# Nanobody substitutions against a Campylobacter hominis protein

The target was the nucleotidyltransferase domain protein from Campylobacter hominis.

Target sequence: MDNVILPKNTQKELIDIIVKFNPKEIWIFGSFAKGEAKFSSDIDLFIVQKKNCIISHKAVILLRKELNEFGKKYGLEIDVFYDTKKGIKNKILHNDEFYISVFSNAAKIYDTKSSSLSEILKQNSFFHKIWLKFYNFFKTLKEKICKT

Starting nanobody, numbered sequentially along the chain: DVQLVESGGGLVQPGGSLRLSCAASGRTSSIYSMGWFRQAPGKAREFVVAIDRDGRTKDAVSLEGRFTISRDNAKNTVYLQINSLRPEDTAVYYCASQTMMSLVITKKPAFYHYWGQGTLVTVSS

Predicted starting complex, target first:
Amino acid sequence: MDNVILPKNTQKELIDIIVKFNPKEIWIFGSFAKGEAKFSSDIDLFIVQKKNCIISHKAVILLRKELNEFGKKYGLEIDVFYDTKKGIKNKILHNDEFYISVFSNAAKIYDTKSSSLSEILKQNSFFHKIWLKFYNFFKTLKEKICKT
Amino acid sequence: DVQLVESGGGLVQPGGSLRLSCAASGRTSSIYSMGWFRQAPGKAREFVVAIDRDGRTKDAVSLEGRFTISRDNAKNTVYLQINSLRPEDTAVYYCASQTMMSLVITKKPAFYHYWGQGTLVTVSS
């Protein structure tokens, strides 16, 4: 399900930067996803937002800074785009050439659905109250990153 | 639904300066960044410089800072100031724009949705 397109530790570092901003999915496209990358190639990323989450202006600035620092560390340029899944589907249905080109050869490197821990905790009624406290606390943190 | 119209091209001498304009009309609220590409005869189109909605710029390192972009938001217009012109700067200069779903300025022409018709800059040797 989740692909390894970059060197494993480099890809993990990149994912760790972006997941702080609560994405639904992270995709690589362009030359790296096609296996055609060269020494000076850009990393092309598409961040799929969660349905009810708009990345705030402050979060965008911080994400740009962290990605720029990552790119400098590895001598790579990074192109980053974002949209909701609904927005992507709408663009593709209306024959948007750039969205079709992006997703024709893109590889998903992260999906929030791969975490099953929250489902296990929800199913245990003894720990349901504890989980609810953790859920509400983390929900508040994530809402600070995304405008509601 | 965005139209981009360049102006200001022409013949200049080496060492001279030129200022190009690009006026945007239509659905300008959909524009994330505007910028300039150029294409010399027999060469691929190359990135020159762009400016985003927050005023951040990105330029091609190979152009040594001789190309400066500025923006007049009231007129939906960007300007390209070209200084210390060289014969190798001879090219058709194109204005282009990225849509709002971008987080960073890209150098890749494939991700620019709207393009002007181009304006010719000739630097005589």

All structures and changes in binding were computational predictions, and none was checked by experiment.

## 1. Aspartate 52 to isoleucine, phenylalanine 111 to leucine

In this model, changing aspartate 52 to isoleucine and phenylalanine 111 to leucine appeared to leave the binder far worse at binding. The mutant could not be placed reliably. In the starting design, Asp52 in CDR2 had only grazed target Arg64, while Phe111 in CDR3 lay against target Phe29 and Phe81. Losing that aromatic packing may have mattered, though neither substitution was tested alone.

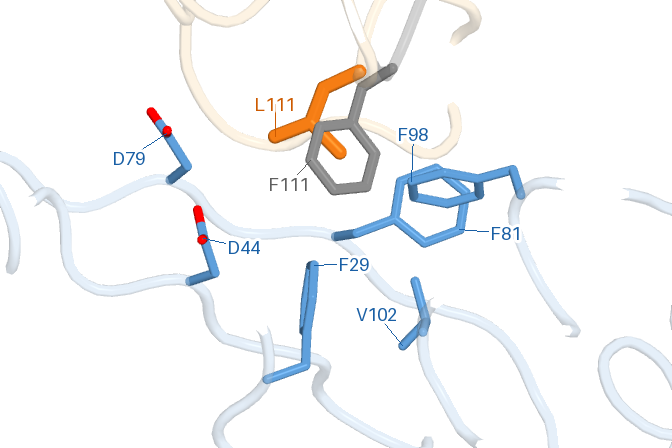
Phenylalanine 111 to leucine, with the old side chain gray, the new one orange and target residues, including Phe29 and Phe81, blue. The close-ups each come from a single predicted structure, whose polar contacts are dashed; the text goes by what most predictions agree on, which may be fewer bonds.

## 2. Serine 102 to glycine

Once serine 102 was changed to glycine, the predicted interaction was undermined. This CDR3 serine had rested on target Phe81, whereas glycine only brushed it and Val80. Removing the side chain probably cost packing and may have loosened the loop.

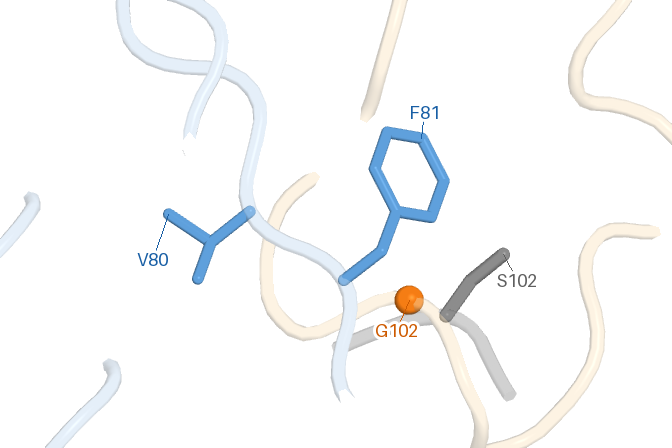
Serine 102 to glycine, beside target Val80 and Phe81.

## 3. Tyrosine 112 to phenylalanine

With tyrosine 112 changed to phenylalanine, the binder was predicted to bind about as before, and the incumbent stayed. The CDR3 tyrosine had scarcely reached target Phe98, and phenylalanine made no lasting contact, suggesting that the hydroxyl added little.

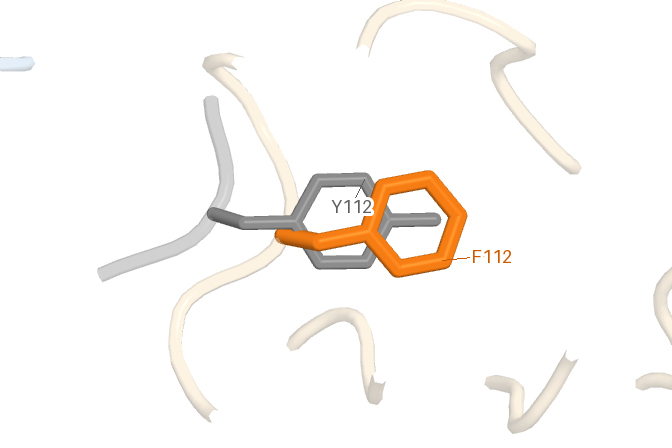
Tyrosine 112 to phenylalanine, with no target residue near enough to draw.

## 4. Aspartate 54 to glutamate, leucine 103 to methionine

In the model, changing aspartate 54 to glutamate and leucine 103 to methionine left the binder worse at binding. Glu54 in CDR2 kept the salt bridge to target Arg64 and reached target Ile61. Met103 in CDR3 retained leucine's packing against target Val60, Leu63, Val80 and Tyr82 and its backbone pairing with Val80. However, its backbone hydrogen bond to Arg64 disappeared, and binder Val104 now leaned on that arginine. Either longer side chain could have disturbed the fit there.

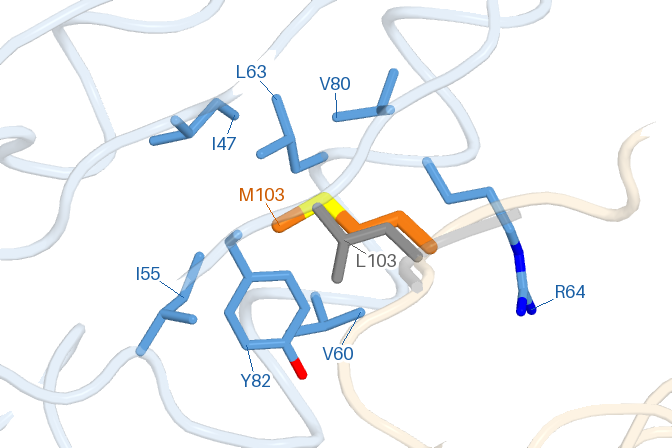
Leucine 103 to methionine, among target Val60, Leu63, Arg64, Val80 and Tyr82.

## 5. Threonine 106 to isoleucine

Once threonine 106 was changed to isoleucine, the computed interaction was strengthened, and this mutant became the incumbent. The CDR3 residue traded a hydrogen bond to target Asp79 for packing against Asp79 and Phe81, while binder Met100 gained contact with target Phe46. In this background, the added packing apparently outweighed the lost bond.

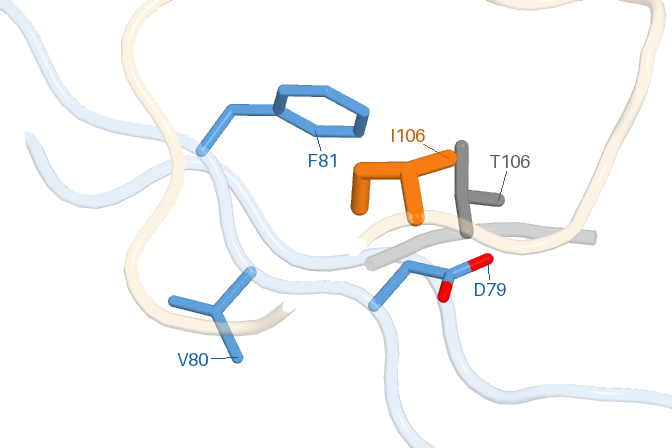
Threonine 106 to isoleucine, beside target Asp79, Val80 and Phe81.

## 6. Substitutions at 32, 98, 104 and 113

With tyrosine 32 changed to asparagine, glutamine 98 to aspartate, valine 104 to proline and histidine 113 to leucine, the binder was predicted to bind far more loosely. No dependable pose emerged. Binder His113 had rested on target Phe98, while the other three made only glancing contacts. Proline may have distorted CDR3 beside its backbone pairing with the target, but its effect could not be separated from the rest.

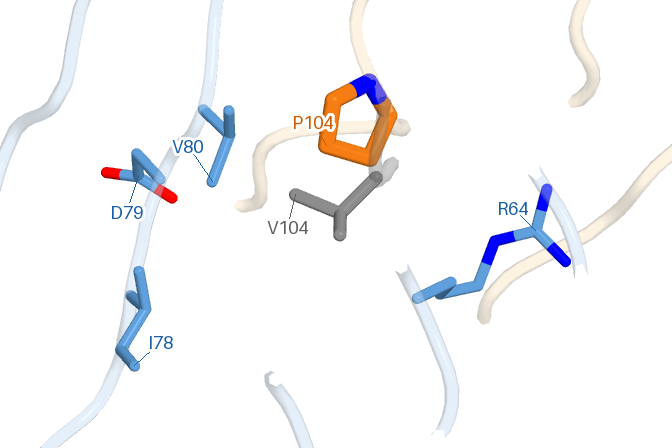
Valine 104 to proline, overlaid on the earlier pose near target Arg64, Ile78, Asp79 and Val80.

## 7. Glutamine 98 to glutamate, methionine 100 to alanine

Changing glutamine 98 to glutamate and methionine 100 to alanine appeared to make the modelled binder far worse at binding. In CDR3, position 98 still only skimmed target Phe81. Ala100 kept target Phe81 and Tyr99 and gained Phe98, but lost Phe46. Binder Phe111 also replaced His113 against Phe98. A smaller side chain on this aromatic patch, or a new charge beside it, could have been responsible.

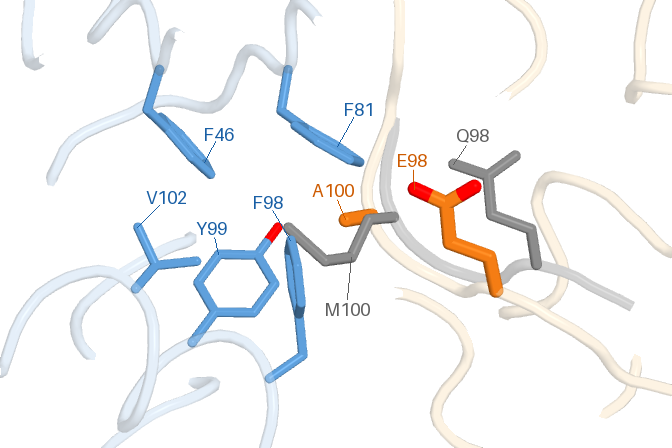
Methionine 100 to alanine and glutamine 98 to glutamate, near target Phe46, Phe81, Phe98 and Tyr99.

## 8. Methionine 101 to arginine

Once methionine 101 was changed to arginine, the predicted interaction was roughly preserved, and the incumbent stayed. Arginine lost packing against target Asp83 but kept both the packing and the backbone hydrogen bond with target Tyr82. This CDR3 position seemed to depend more on its backbone than on its side chain.

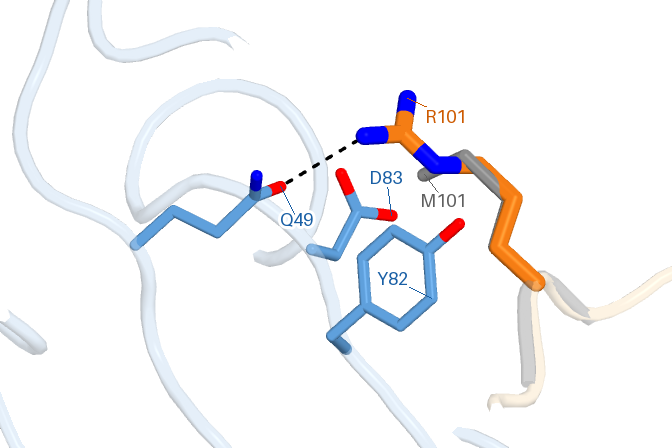
Methionine 101 to arginine, near target Gln49, Tyr82 and Asp83.

## 9. Isoleucine 106 to leucine, tyrosine 112 to aspartate

With isoleucine 106 changed to leucine and tyrosine 112 to aspartate, the binder was expected to bind far more loosely. Its position on the target became uncertain. Ile106 had lain against target Asp79 and Phe81, while Tyr112 hardly met the target. Altered branching at 106 or a new charge at 112 might have unsettled CDR3.

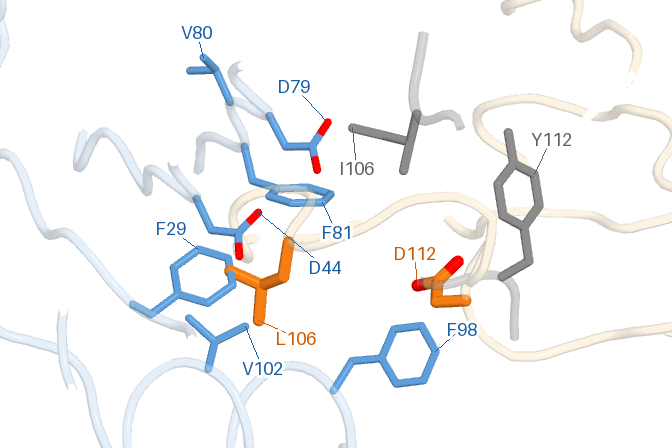
Isoleucine 106 to leucine and tyrosine 112 to aspartate, overlaid on the earlier pose near target Asp79, Phe81 and Phe98.

## 10. Isoleucine 106 to valine, phenylalanine 111 to isoleucine

In this model, changing isoleucine 106 to valine and phenylalanine 111 to isoleucine left the binder far worse at binding. No trustworthy complex was obtained. Both original residues had touched target Phe81, and both replacements were smaller. As in mutant 1, the drop accompanied loss of the ring at 111, which suggested its importance without isolating it.

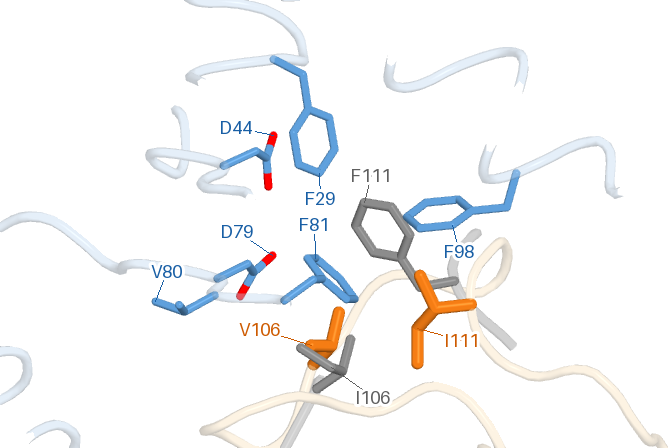
Phenylalanine 111 to isoleucine and isoleucine 106 to valine, near target Phe29, Asp79 and Phe81.

## 11. Methionine 100 to glutamine, phenylalanine 111 to tyrosine

Once methionine 100 was changed to glutamine and phenylalanine 111 to tyrosine, the predicted interaction was strengthened, and both were carried forward. Tyr111 kept the ring against target Phe29 and Phe81, took over target Phe98 from binder His113, and formed a hydrogen bond with target Asp44. Gln100 kept target Phe81 but exchanged Phe46 and Tyr99 for Phe98. A hydroxyl-bearing ring plausibly suited this boundary between aromatic and acidic residues, although glutamine may also have contributed.

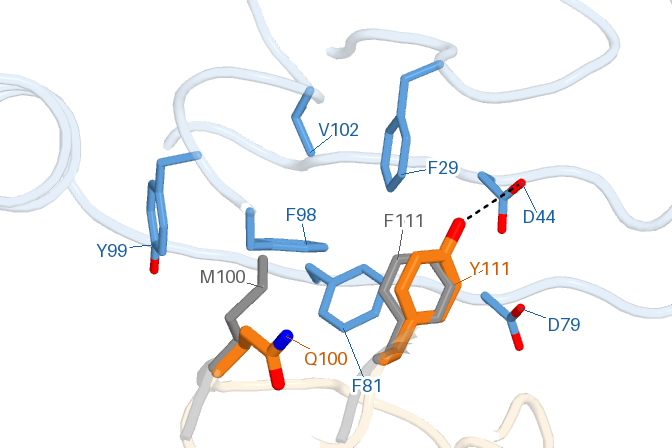
Phenylalanine 111 to tyrosine and methionine 100 to glutamine, near target Phe29, Asp44, Phe81 and Phe98.

## 12. Substitutions at 101, 102, 103 and 107

With methionine 101 changed to valine, serine 102 to tyrosine, leucine 103 to valine and lysine 107 to histidine, the binder was predicted to bind far more loosely. The mutant had no reliable placement. Binder residues 101 to 103 had paired with the target strand from Val80 to Tyr82, and Lys107 had formed a salt bridge with target Glu77. Crowding at 102, shorter reach at 103 and lost charge at 107 were all possible causes.

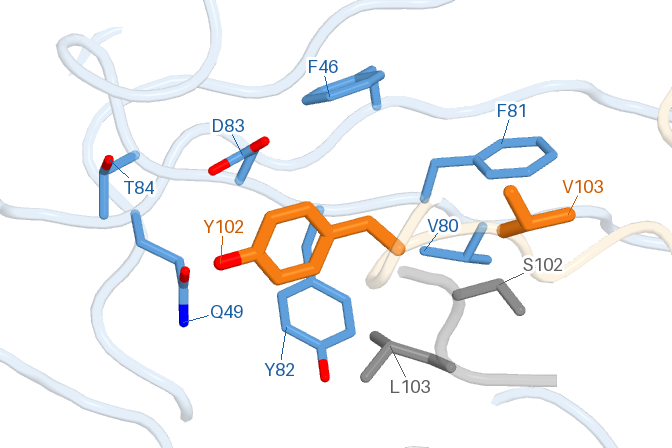
Leucine 103 to valine and serine 102 to tyrosine, overlaid on the earlier pose near target Val80, Phe81 and Tyr82.

## 13. Substitutions at 33, 104, 106 and 110

In the model, changing serine 33 to alanine, valine 104 to phenylalanine, isoleucine 106 to threonine and alanine 110 to glutamate left the binder better at binding. All four entered the incumbent.

Where Val104 had made only faint contacts, Phe104 lay against target Val80 and the helix residues Arg64, Leu67 and Asn68. Thr106 gave up isoleucine's packing and restored the hydrogen bond to target Asp79. Positions 33 and 110 had no persistent target contact before or after. Binder Asp54 left target His57 for a salt bridge with Arg64, binder Lys58 paired with target Glu77, and binder Gln100 reached target Tyr99. The larger ring probably filled unused space, but no substitution could be credited alone.

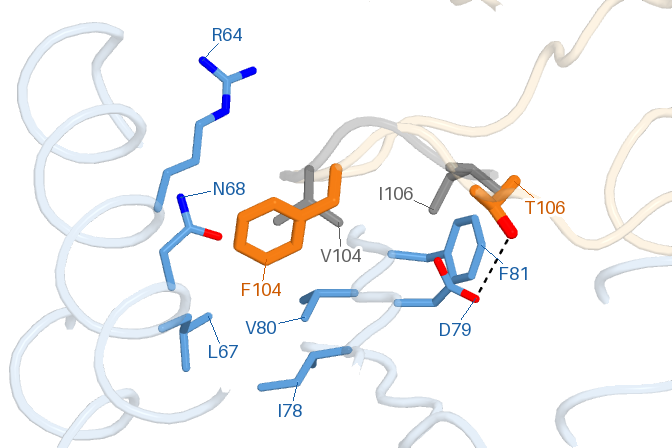
Valine 104 to phenylalanine and isoleucine 106 to threonine, near target Arg64, Leu67, Asn68 and Asp79.

## 14. Phenylalanine 104 to aspartate, threonine 106 to histidine

Once phenylalanine 104 was changed to aspartate and threonine 106 to histidine, the computed interaction was severely undermined. Of the ring's target partners, Asp104 kept only Arg64. His106 still bonded to target Asp79 and added packing against it and Phe81. The salt bridges from binder Asp54 and Lys58 disappeared, as did binder Tyr111's packing against target Asp44. A carboxylate likely suited the partly nonpolar site poorly, though histidine may have shared the blame.

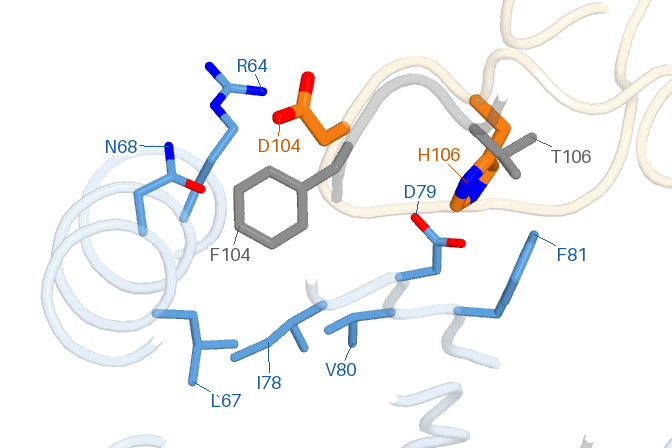
Phenylalanine 104 to aspartate and threonine 106 to histidine, near target Arg64, Leu67, Asp79 and Phe81.

## 15. Tyrosine 32 to arginine

With tyrosine 32 changed to arginine, the binder was predicted to bind about as before, and the incumbent stayed. The CDR1 tyrosine had merely grazed target Arg64, and the new arginine found no stable partner. Binder Lys58 lost target Glu77 and binder Gln100 lost target Tyr99, suggesting that neither contact was essential.

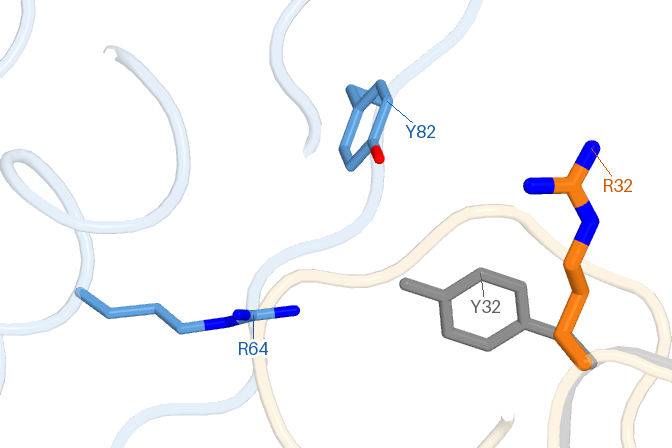
Tyrosine 32 to arginine, near target Arg64 and Tyr82.

## The final design

Mutant 13 was the best overall, with a confidently modelled interface and far better predicted binding than the start. It carried Ala33, Gln100, Phe104, Glu110 and Tyr111, with position 106 back at threonine.

Final sequence: DVQLVESGGGLVQPGGSLRLSCAASGRTSSIYAMGWFRQAPGKAREFVVAIDRDGRTKDAVSLEGRFTISRDNAKNTVYLQINSLRPEDTAVYYCASQTQMSLFITKKPEYYHYWGQGTLVTVSS

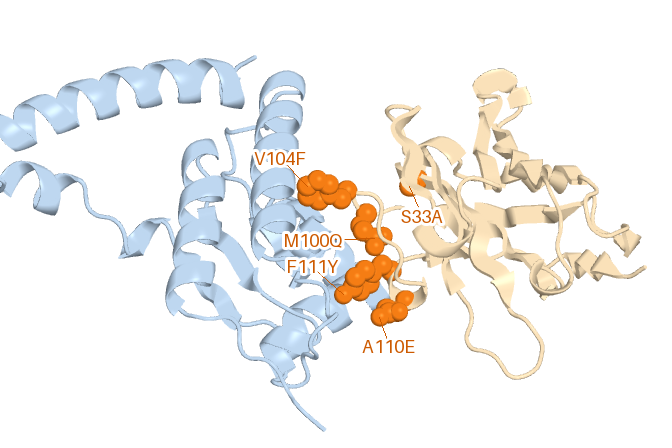
The final complex, with the target pale blue, the binder pale orange and side chains that differ from the start as orange spheres.

## What the predictions favored

The predictions favored a CDR3 whose backbone at 101 and 103 paired with target Tyr82 and Val80. Around that pairing, they favored serine at 102, leucine at 103 and phenylalanine at 104 between the target's helix and strand, and tyrosine at 111 alongside glutamine at 100 on its aromatic patch. Isoleucine at 106 helped when tested alone, although the best design used threonine. Binder Lys107 and Lys108 complemented target Glu77, Asp42 and Asp44, while binder Asp54 paired with target Arg64. Binder positions 32 and 101 tolerated arginine.

The clearest substitution to avoid was glycine at 102. Aliphatic residues at 111, proline or aspartate at 104, replacements for Leu103, alanine at 100 and acidic residues at 98 or 112 also accompanied weaker predicted binding, but each was tested only in combination.